Interviewer: The target is the co-chaperonin GroES, from candidate phyla bacteria: MTNKAQLTPLEDHILIEAIEEENKTRSGILLPDNKEKPSKGRVVAVGNGKILDNGNRAPIDVKVGDIVYFTKYAPDELDVDGTKYLVIKQSSILAKQ

The starting antibody Fv, numbered sequentially along each chain, is: VH: EVQLQQSGAELVRPGALVKLSCKASGFTSTSGFTHWVKQRPEQGLELIGWIFPTTGAVIYDPKFQDKASITADTSSNTAYLQLSSLTSEDTAVYYCARLDLSGRFYWGQGTTLTVSS VL: DIKMTQSPSSMSASLGESVTITCKASRDISDYVSWYQQKPWKSPKTLIYYGKKLADGVPSRFSGSGSGQDYSLTISSLESDDTATYYCLQYLSSDVTFGSGTKLELK

Modelled complex:
């Protein structure tokens, strides 16, 4: 393998590549009842699970390659070589398809 | 101009090992799943597996788990498919394919592998 | 594992006609379907992705439709160059799966 570093999320963090929703105006239009549409993305890495008090790890409920939904502001952004990734805790993922 | 350039045709003997390559160029993002797909003559398309080079994640279809090894070199934007213990059943065209951020698949031109005694 | 059931396996049609090829997924795939044209000894060429979006350089006489589990590719105003095998593919999962293909012959 080459000398390129790999991104590995820790504990229950999930690395996501965002999926652009249909041709939005970039405004992120809010719904009249103050609900926002969930954002979605494809999982590209998963951590080994949250470390529990007994030293064991909680399972991760999503797999690399899954499409997941999350609230717009839940993830942190990470830029790696010009590519934007989202990092989010498993508990902030609303659903998977 | 997005392009996946695959290595040239291979003629090998049974029991040999071969390593095929797929070099990506012209993508606005270096991110993406790179899939390897097998097509035997007059047959459909079979997934071998995929790699996400940035994270190193790799998955194989169970039929290929003892046959194939998928790796990548991110510094050269090249993915590799290694096939071992070759038999006549491995004679096929092998494609790489890449999903971009907009949801479009791009296909390489294919590499013909012939396993002949 | 998401199964894609493609039909018909083959068909014949005349120049200028319209044909429709279908794929049924074993579960809801939320428009994560693409369609490919493959000519003999050539790599697959993407026609449609995300259910309905036309790939760069593909004529608008190719169109995708459907939702949920049921998806279709329609080719209107058939030209002789359309003789090929067509495949659907689901990519809701990165473990992609292909339909078995539809061989289209003109005349």
């Amino acid at each position: 393998m080459t000398n390129k570093a790999q991104l590995t999320p820790l504990e229950d963090h999930i690395l996501i590549e965002a999926i652009e929703e249909e041709n939005k105006t970039r405004s992120g239009i809010l719904l009249p009842d103050n609900k926002e549409k969930p954002s979605k993305g494809r999982v590209v890495a998963v951590g080994n699970g949250k470390i529990l008090d007994n030293g064991n790890r909680a399972p991760i409920d999503v797999k690399v390659g899954d499409i997941v939904y999350f609230t717009k502001y839940a993830p942190d952004e990470l830029d790696v070589d010009g590519t934007k990734y989202l990092v989010i805790k498993q508990s902030s993922i609303l659903a998977k398809q | 101009e997005v392009q996946l350039q695959q290595s040239g045709a291979e003629l090998v003997r049974p029991g040999a090992l071969v390593k095929l390559s797929c070099k990506a160029s012209g993508f606005t993002s270096t991110s993406g799943f790179t899939h390897w797909v097998k097509q035997r003559p007059e047959q459909g398309l079979e997934l071998i597996g995929w790699i996400f080079p940035t994270t190193g994640a790799v998955i194989y279809d169970p039929k290929f788990q003892d046959k194939a090894s998928i790796t990548a070199d991110t510094s050269s934007n090249t993915a590799y498919l290694q096939l071992s213990s070759l038999t006549s059943e491995d004679t096929a065209v092998y494609y790489c394919a890449r999903l971009d951020l907009s949801g479009r698949f791009y296909w390489g031109q294919g590499t013909t592998l012939t396993v002949s005694s | 594992d998401i199964k894609m059931t493609q039909s018909p396996s083959s068909m014949s049609a005349s120049l200028g006609e319209s044909v429709t090829i279908t794929c049924k997924a074993s579960r809801d795939i939320s428009d994560y379907v693409s369609w490919y044209q493959q000519k003999p000894w050539k790599s697959p060429k993407t026609l449609i992705y995300y259910g309905k979006k036309l790939a760069d350089g593909v004529p608008s006489r190719f169109s995708g439709s459907g939702s949920g589990q049921d998806y279709s590719l329609t080719i209107s105003s058939l030209e002789s160059d359309d003789t090929a095998t067509y495949y659907c593919l689901q990519y809701l999962s990165s473990d992609v799966t292909f339909g078995s293909g539809t061989k289209l012959e003109l005349k």

Designer: Every structure and change in binding here is a computer prediction, not a measurement.

Interviewer: What happens with heavy-chain Trp50→Ile plus light-chain Ser30→Leu and Ser94→His?

Designer: The variant is far less likely to bind, by the model, and has no reliable pose. Trp50 originally rests against target Val64, Ser30 hydrogen-bonds to target Gln97, and Ser94 is peripheral. Losing either interaction could matter.

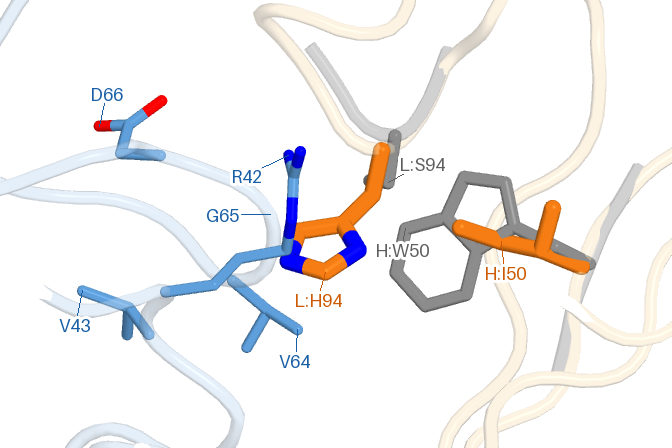
Light-chain Ser94→His and heavy-chain Trp50→Ile, overlaid on the earlier pose near target Val64 and Gly65, with old side chains gray, new ones orange and the target blue. Here and below, any dashes link polar atoms that lie close in one sampled model; a bond that most other predictions lack is treated as absent in the text.

Interviewer: And light-chain Tyr32→Phe with Leu92→Asn?

Designer: That is strongly disfavored by the calculation, with no dependable placement. Phenylalanine cannot make Tyr32's hydrogen bond to target Lys40, and polar asparagine may poorly replace Leu92 against target Ile67. The starting design remains the current lead.

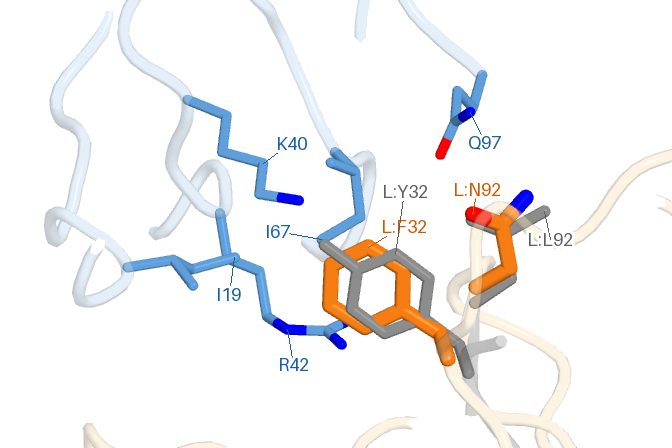
Light-chain Tyr32→Phe and Leu92→Asn near target Lys40 and Ile67.

Interviewer: What about heavy-chain Ser29→Gln, Gly56→Met and Leu99→Ser?

Designer: The predicted effect is neutral, so they are not kept. Met56 gains packing on target Gln6, but heavy-chain Ser31 and Thr54 lose hydrogen bonds to target Glu17 and Leu7. Gains and losses may cancel.

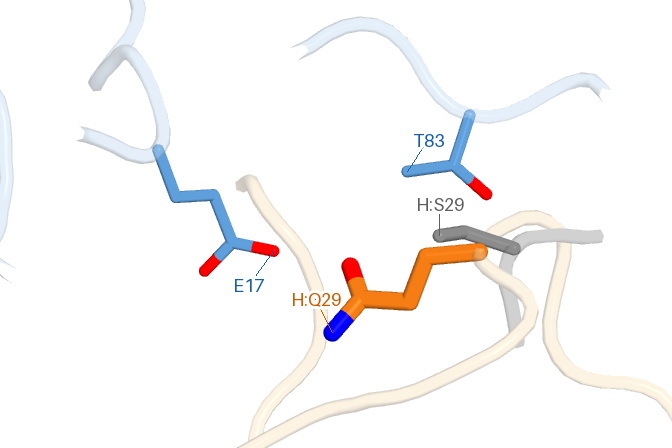
Heavy-chain Ser29→Gln near target Glu17 and Thr83.

Interviewer: How do heavy-chain Thr30→Gly and Leu101→Pro fare?

Designer: They come out ahead in the prediction and give us a new lead. Thr30 only grazes target Thr83, whereas Gly30 hydrogen-bonds to it through the backbone. Pro101 packs on target Glu17 as leucine does, and may stiffen its loop. Either could be responsible.

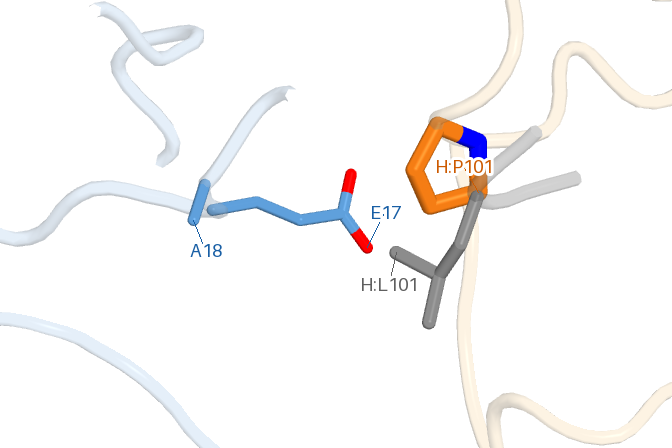
Heavy-chain Leu101→Pro beside target Glu17 and Ala18.

Interviewer: Building on that, heavy-chain Phe52→Thr and Leu99→Lys?

Designer: The variant is far inferior by the score, and its pose is uncertain. Threonine is probably too small to replace a ring covering target Glu17, Val44 and Tyr85. Lysine could also put positive charge near target Arg42, which Leu99 brushes.

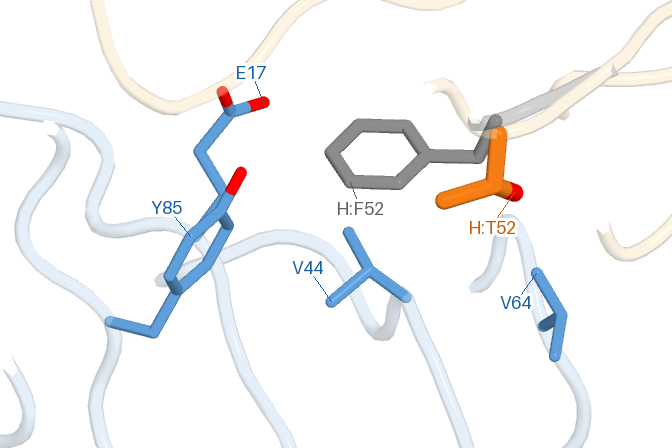
Heavy-chain Phe52→Thr, overlaid on the earlier pose near target Glu17, Val44 and Tyr85.

Interviewer: And heavy-chain Pro53→Ile with light-chain Leu92→Ile?

Designer: The predicted effect is negative. Ile92 preserves leucine's contacts with target Arg42 and Gln97. Neither residue at 53 holds the target, but neighboring Thr54 loses its backbone bond to target Leu7, so the loop may shift.

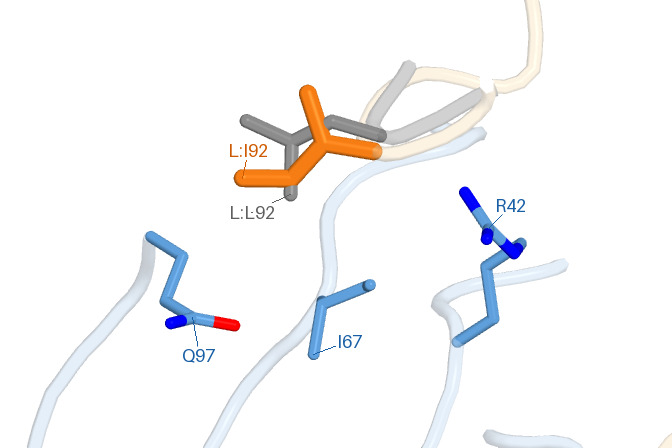
Light-chain Leu92→Ile near target Arg42 and Gln97.

Interviewer: What do heavy-chain Phe52→Tyr and Thr54→Gly do?

Designer: They are favored by the calculation and join the current lead. Tyr52 keeps the ring's packing and adds a hydrogen bond to target Glu17, whose carboxylate suits a hydroxyl partner. Heavy-chain Gly32 also bonds to that glutamate. Gly54 gives up the link to target Leu7 but bonds to target Tyr85 through its backbone.

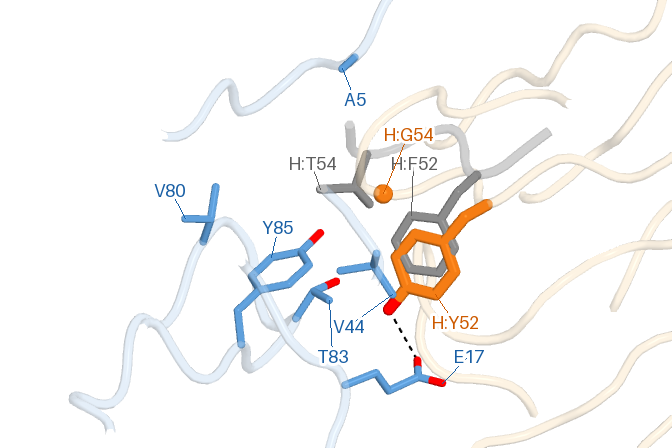
Heavy-chain Phe52→Tyr and Thr54→Gly near target Glu17, Val44 and Tyr85.

Interviewer: What about heavy-chain Thr28→Asn, Thr34→Leu and Gly103→Gln?

Designer: This variant is superior by the score and becomes the current lead. Where glycine makes no stable contact, Gln103 packs on target Ile19 and hydrogen-bonds to target Arg42. Light-chain Tyr50 also gains a bond to target Lys40. Asn28 stays marginal and Leu34 is off the interface, so glutamine is the plausible contributor, though it is not tested alone.

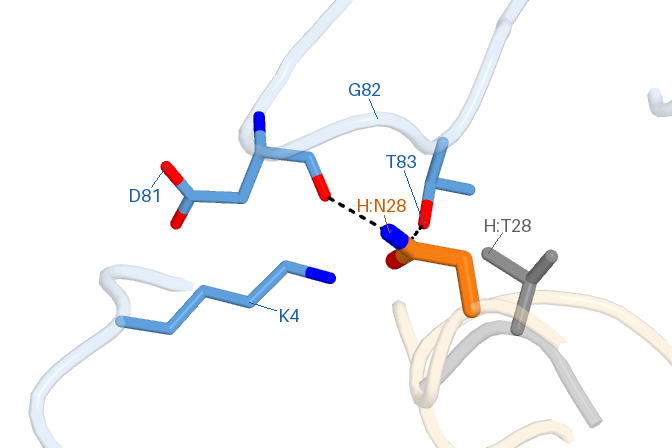
Heavy-chain Thr28→Asn near target Gly82 and Thr83.

Interviewer: Then heavy-chain Pro53→Ala and Asp100→Gly, with light-chain Tyr32→Phe?

Designer: They come out level in the prediction, leaving the lead unchanged. Phe32 trades the hydrogen bond to target Lys40 for packing on that residue and target Ile19, while the other two positions hardly engage. The hydroxyl looks dispensable here, which casts suspicion on Leu92→Asn in the earlier pairing, although the background differs.

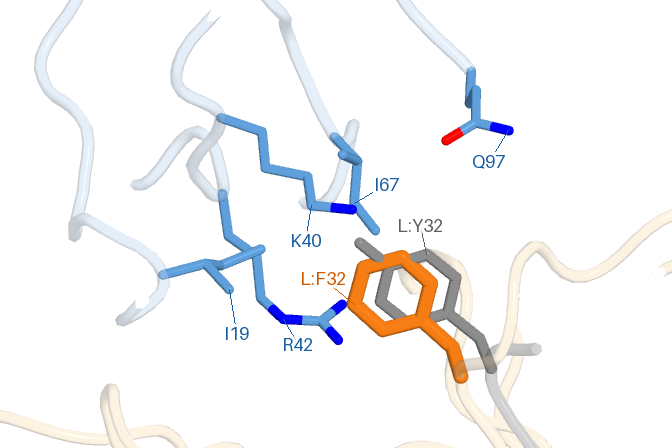
Light-chain Tyr32→Phe near target Ile19, Lys40 and Ile67.

Interviewer: How about heavy-chain Gly32→Tyr with light-chain Tyr32→Asp and Tyr91→Glu?

Designer: The predicted effect is strongly negative. The heavy-chain mutation loses glycine's backbone bond to target Glu17. Light-chain Asp32, despite its complementary charge, loses the bond to target Lys40 and most contact with target Ile67, perhaps for lack of reach. Glu91 retains the backbone bond to target Arg42.

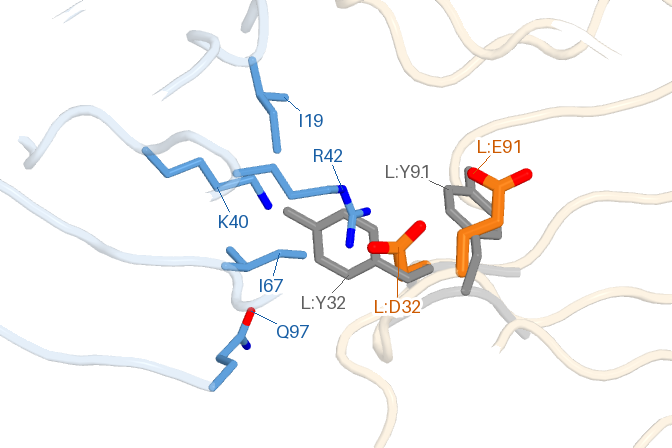
Light-chain Tyr32→Asp and Tyr91→Glu near target Lys40, Arg42 and Ile67.

Interviewer: And light-chain Tyr91→Glu paired with Ser30→Leu?

Designer: That is less likely to bind, by the model. Leu30 replaces a hydrogen bond to target Gln97 with packing, and light-chain Tyr50 loses its bond to target Lys40. Glu91 still holds target Arg42 through the backbone, with no salt bridge appearing.

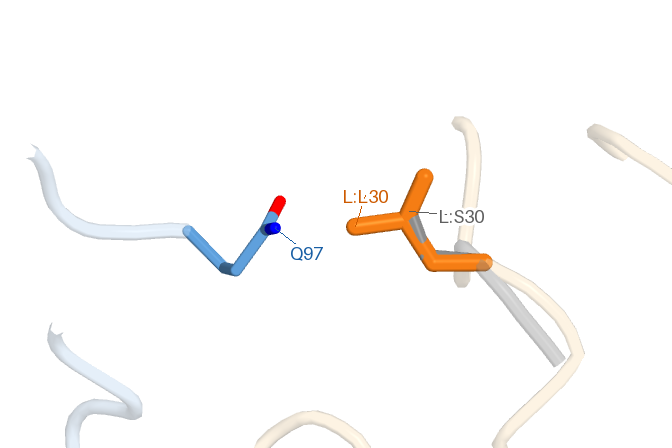
Light-chain Ser30→Leu beside target Gln97.

Interviewer: What of heavy-chain Asn28→Asp with light-chain Tyr32→Phe and Ser93→Thr?

Designer: The variant ties by the score and is set aside. Phe32 again lacks the bond to target Lys40 but covers target Ile19 and Ile67, suggesting that ring packing can compensate. Positions 28 and 93 contribute little contact before or after.

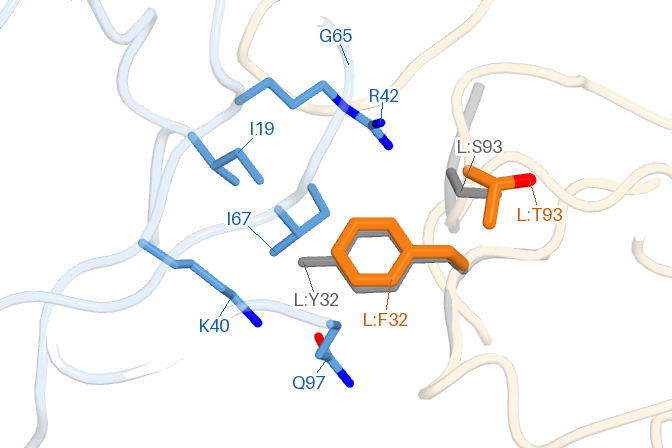
Light-chain Tyr32→Phe and Ser93→Thr near target Ile19, Arg42 and Ile67.

Interviewer: Heavy-chain Ala57→Ser and light-chain Tyr50→Thr?

Designer: The calculation shows no real preference, so the lead stays. Ser57 keeps alanine's packing on target Val64 and adds a bond to the backbone of target Val44. The shorter Thr50 loses target Lys40, possibly offsetting that gain.

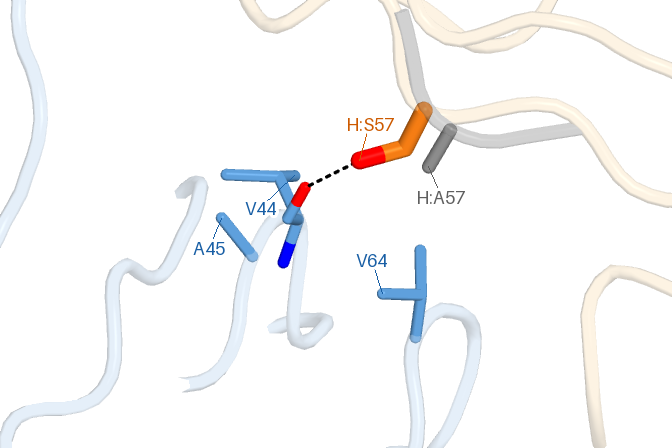
Heavy-chain Ala57→Ser near target Val44 and Val64.

Interviewer: And heavy-chain Asn28→Thr with Ser31→Gly?

Designer: The prediction is essentially unchanged, and neither is adopted. Position 28 loses a faint contact with target Gly82, while position 31 only skims target Glu17 and Thr83 either way.

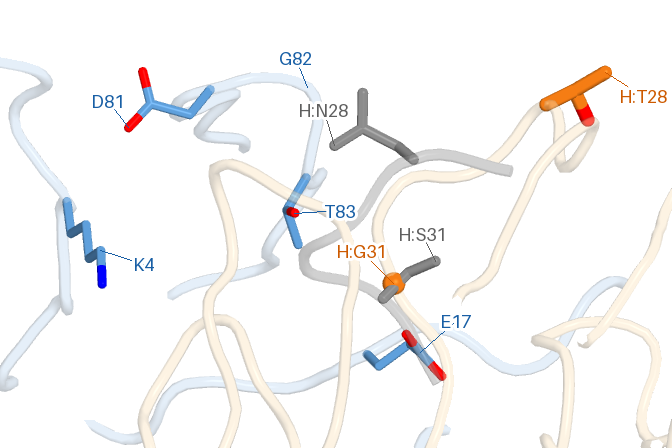
Heavy-chain Ser31→Gly and Asn28→Thr near target Glu17, Gly82 and Thr83.

Interviewer: What about heavy-chain Asn28→Gln with light-chain Ser94→Phe?

Designer: It is about as likely to bind, by the model, as the current lead, which stands. Both positions stay on the fringe, near target Gly82 and Val64 respectively. Heavy-chain Tyr52 loses packing on target Tyr85 without an evident penalty.

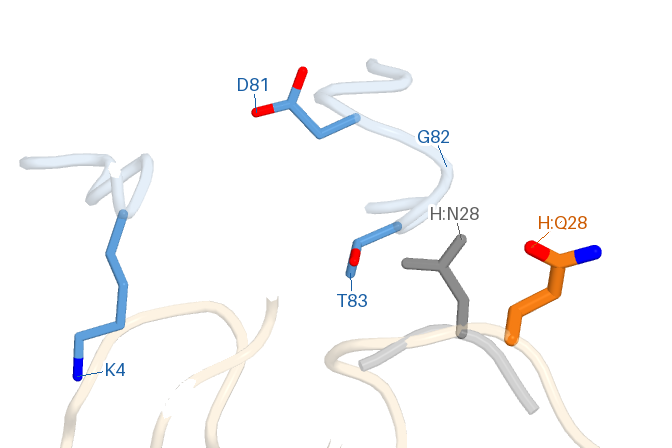
Heavy-chain Asn28→Gln near target Gly82.

Interviewer: How do heavy-chain Tyr52→Trp and light-chain Tyr91→Gln compare?

Designer: They come out behind in the prediction. Trp52 keeps the packing but hydrogen-bonds to target Tyr85 instead of target Glu17, which also loses its bond from heavy-chain Gly32. That may be the cost, since Gln91 preserves the backbone bond to target Arg42, though removing its ring could matter too.

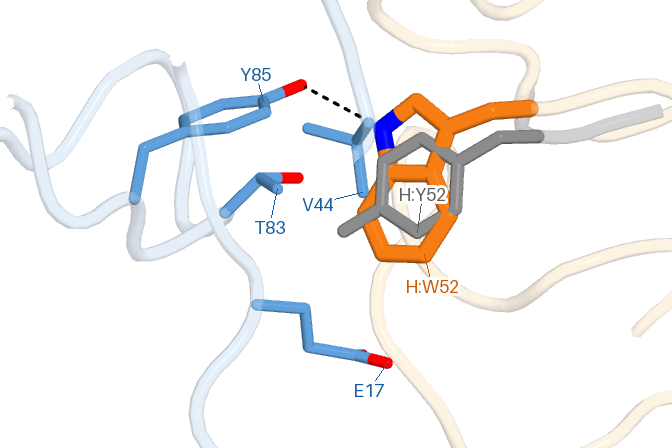
Heavy-chain Tyr52→Trp near target Glu17, Val44 and Tyr85.

Interviewer: And heavy-chain Ser31→Asp and Gln103→Asn, with light-chain Tyr32→Arg?

Designer: They are heavily disfavored by the calculation. Asp31 sits near target Glu17 and Arg32 near target Lys40, so both probably meet repulsion. Asn103, one carbon shorter than glutamine, loses the bond to target Arg42 and the packing on target Ile19.

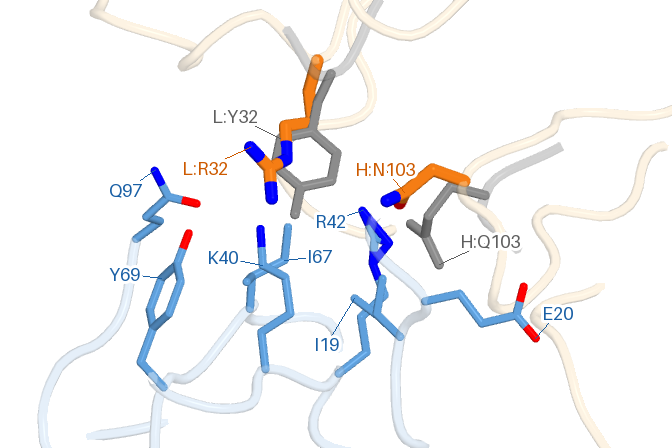
Light-chain Tyr32→Arg and heavy-chain Gln103→Asn near target Ile19, Lys40 and Arg42.

Interviewer: What about heavy-chain Phe33→Tyr with Tyr52→Trp?

Designer: The variant is markedly inferior by the score. Tyr33 gains a bond to the backbone of target Val43 but loses packing on target Val44, and heavy-chain Thr55 slips off target Ala45. Trp52 again forfeits the bond to target Glu17. Two enlarged rings may crowd this patch.

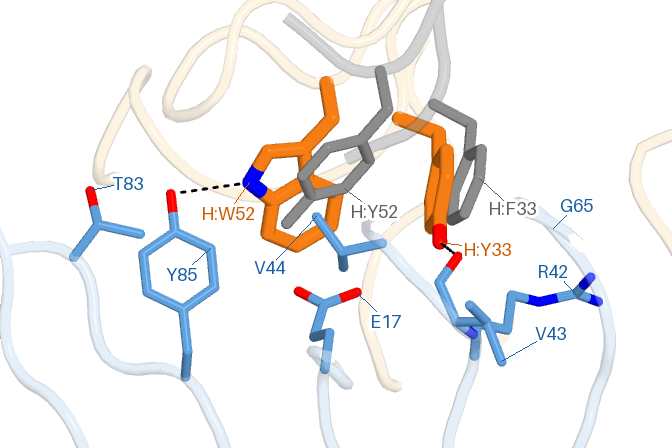
Heavy-chain Tyr52→Trp and Phe33→Tyr near target Glu17, Val43 and Val44.

Interviewer: Which design is best overall?

Designer: The current lead, with heavy-chain Thr28→Asn, Thr30→Gly, Thr34→Leu, Phe52→Tyr, Thr54→Gly, Leu101→Pro and Gly103→Gln. It comes out far ahead of the start in the prediction, with a confidently modelled interface.

Its sequence is: VH: EVQLQQSGAELVRPGALVKLSCKASGFNSGSGFLHWVKQRPEQGLELIGWIYPGTGAVIYDPKFQDKASITADTSSNTAYLQLSSLTSEDTAVYYCARLDPSQRFYWGQGTTLTVSS VL: DIKMTQSPSSMSASLGESVTITCKASRDISDYVSWYQQKPWKSPKTLIYYGKKLADGVPSRFSGSGSGQDYSLTISSLESDDTATYYCLQYLSSDVTFGSGTKLELK

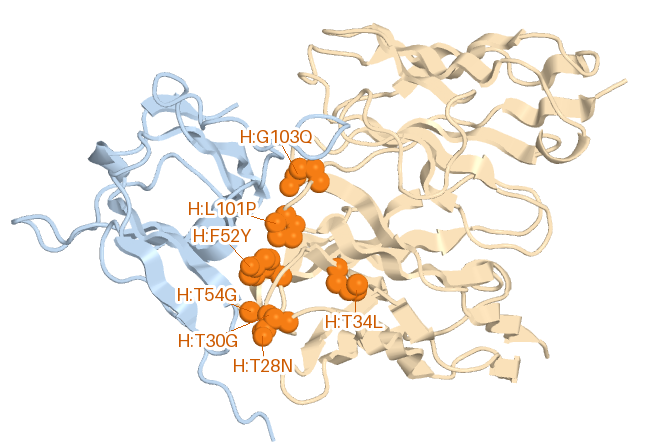
The final complex, with the target pale blue, the binder pale orange and side chains that differ from the start as orange spheres.

Interviewer: So what does this target want from a binder?

Designer: The predictions favor aromatic cover over target Val44 and Val64 from heavy-chain Phe33, Trp50 and Tyr52, with neutral hydrogen-bonding partners for the nearby charges. Heavy-chain Tyr52 and Gly32 serve target Glu17, while the long amide of Gln103 reaches target Arg42. They also favor keeping heavy-chain Gly30, Gly54 and Pro101, perhaps for loop shape.

On the light chain, they favor a ring at 32 against target Ile67, serine at 30 for target Gln97, and the original Tyr91 and Leu92. Heavy-chain position 28 is permissive.

They argue against like charges beside target Glu17 or Lys40, bulk at heavy-chain 32, and either threonine or tryptophan at heavy-chain 52. Because the mutations all come in groups, these preferences remain inferences.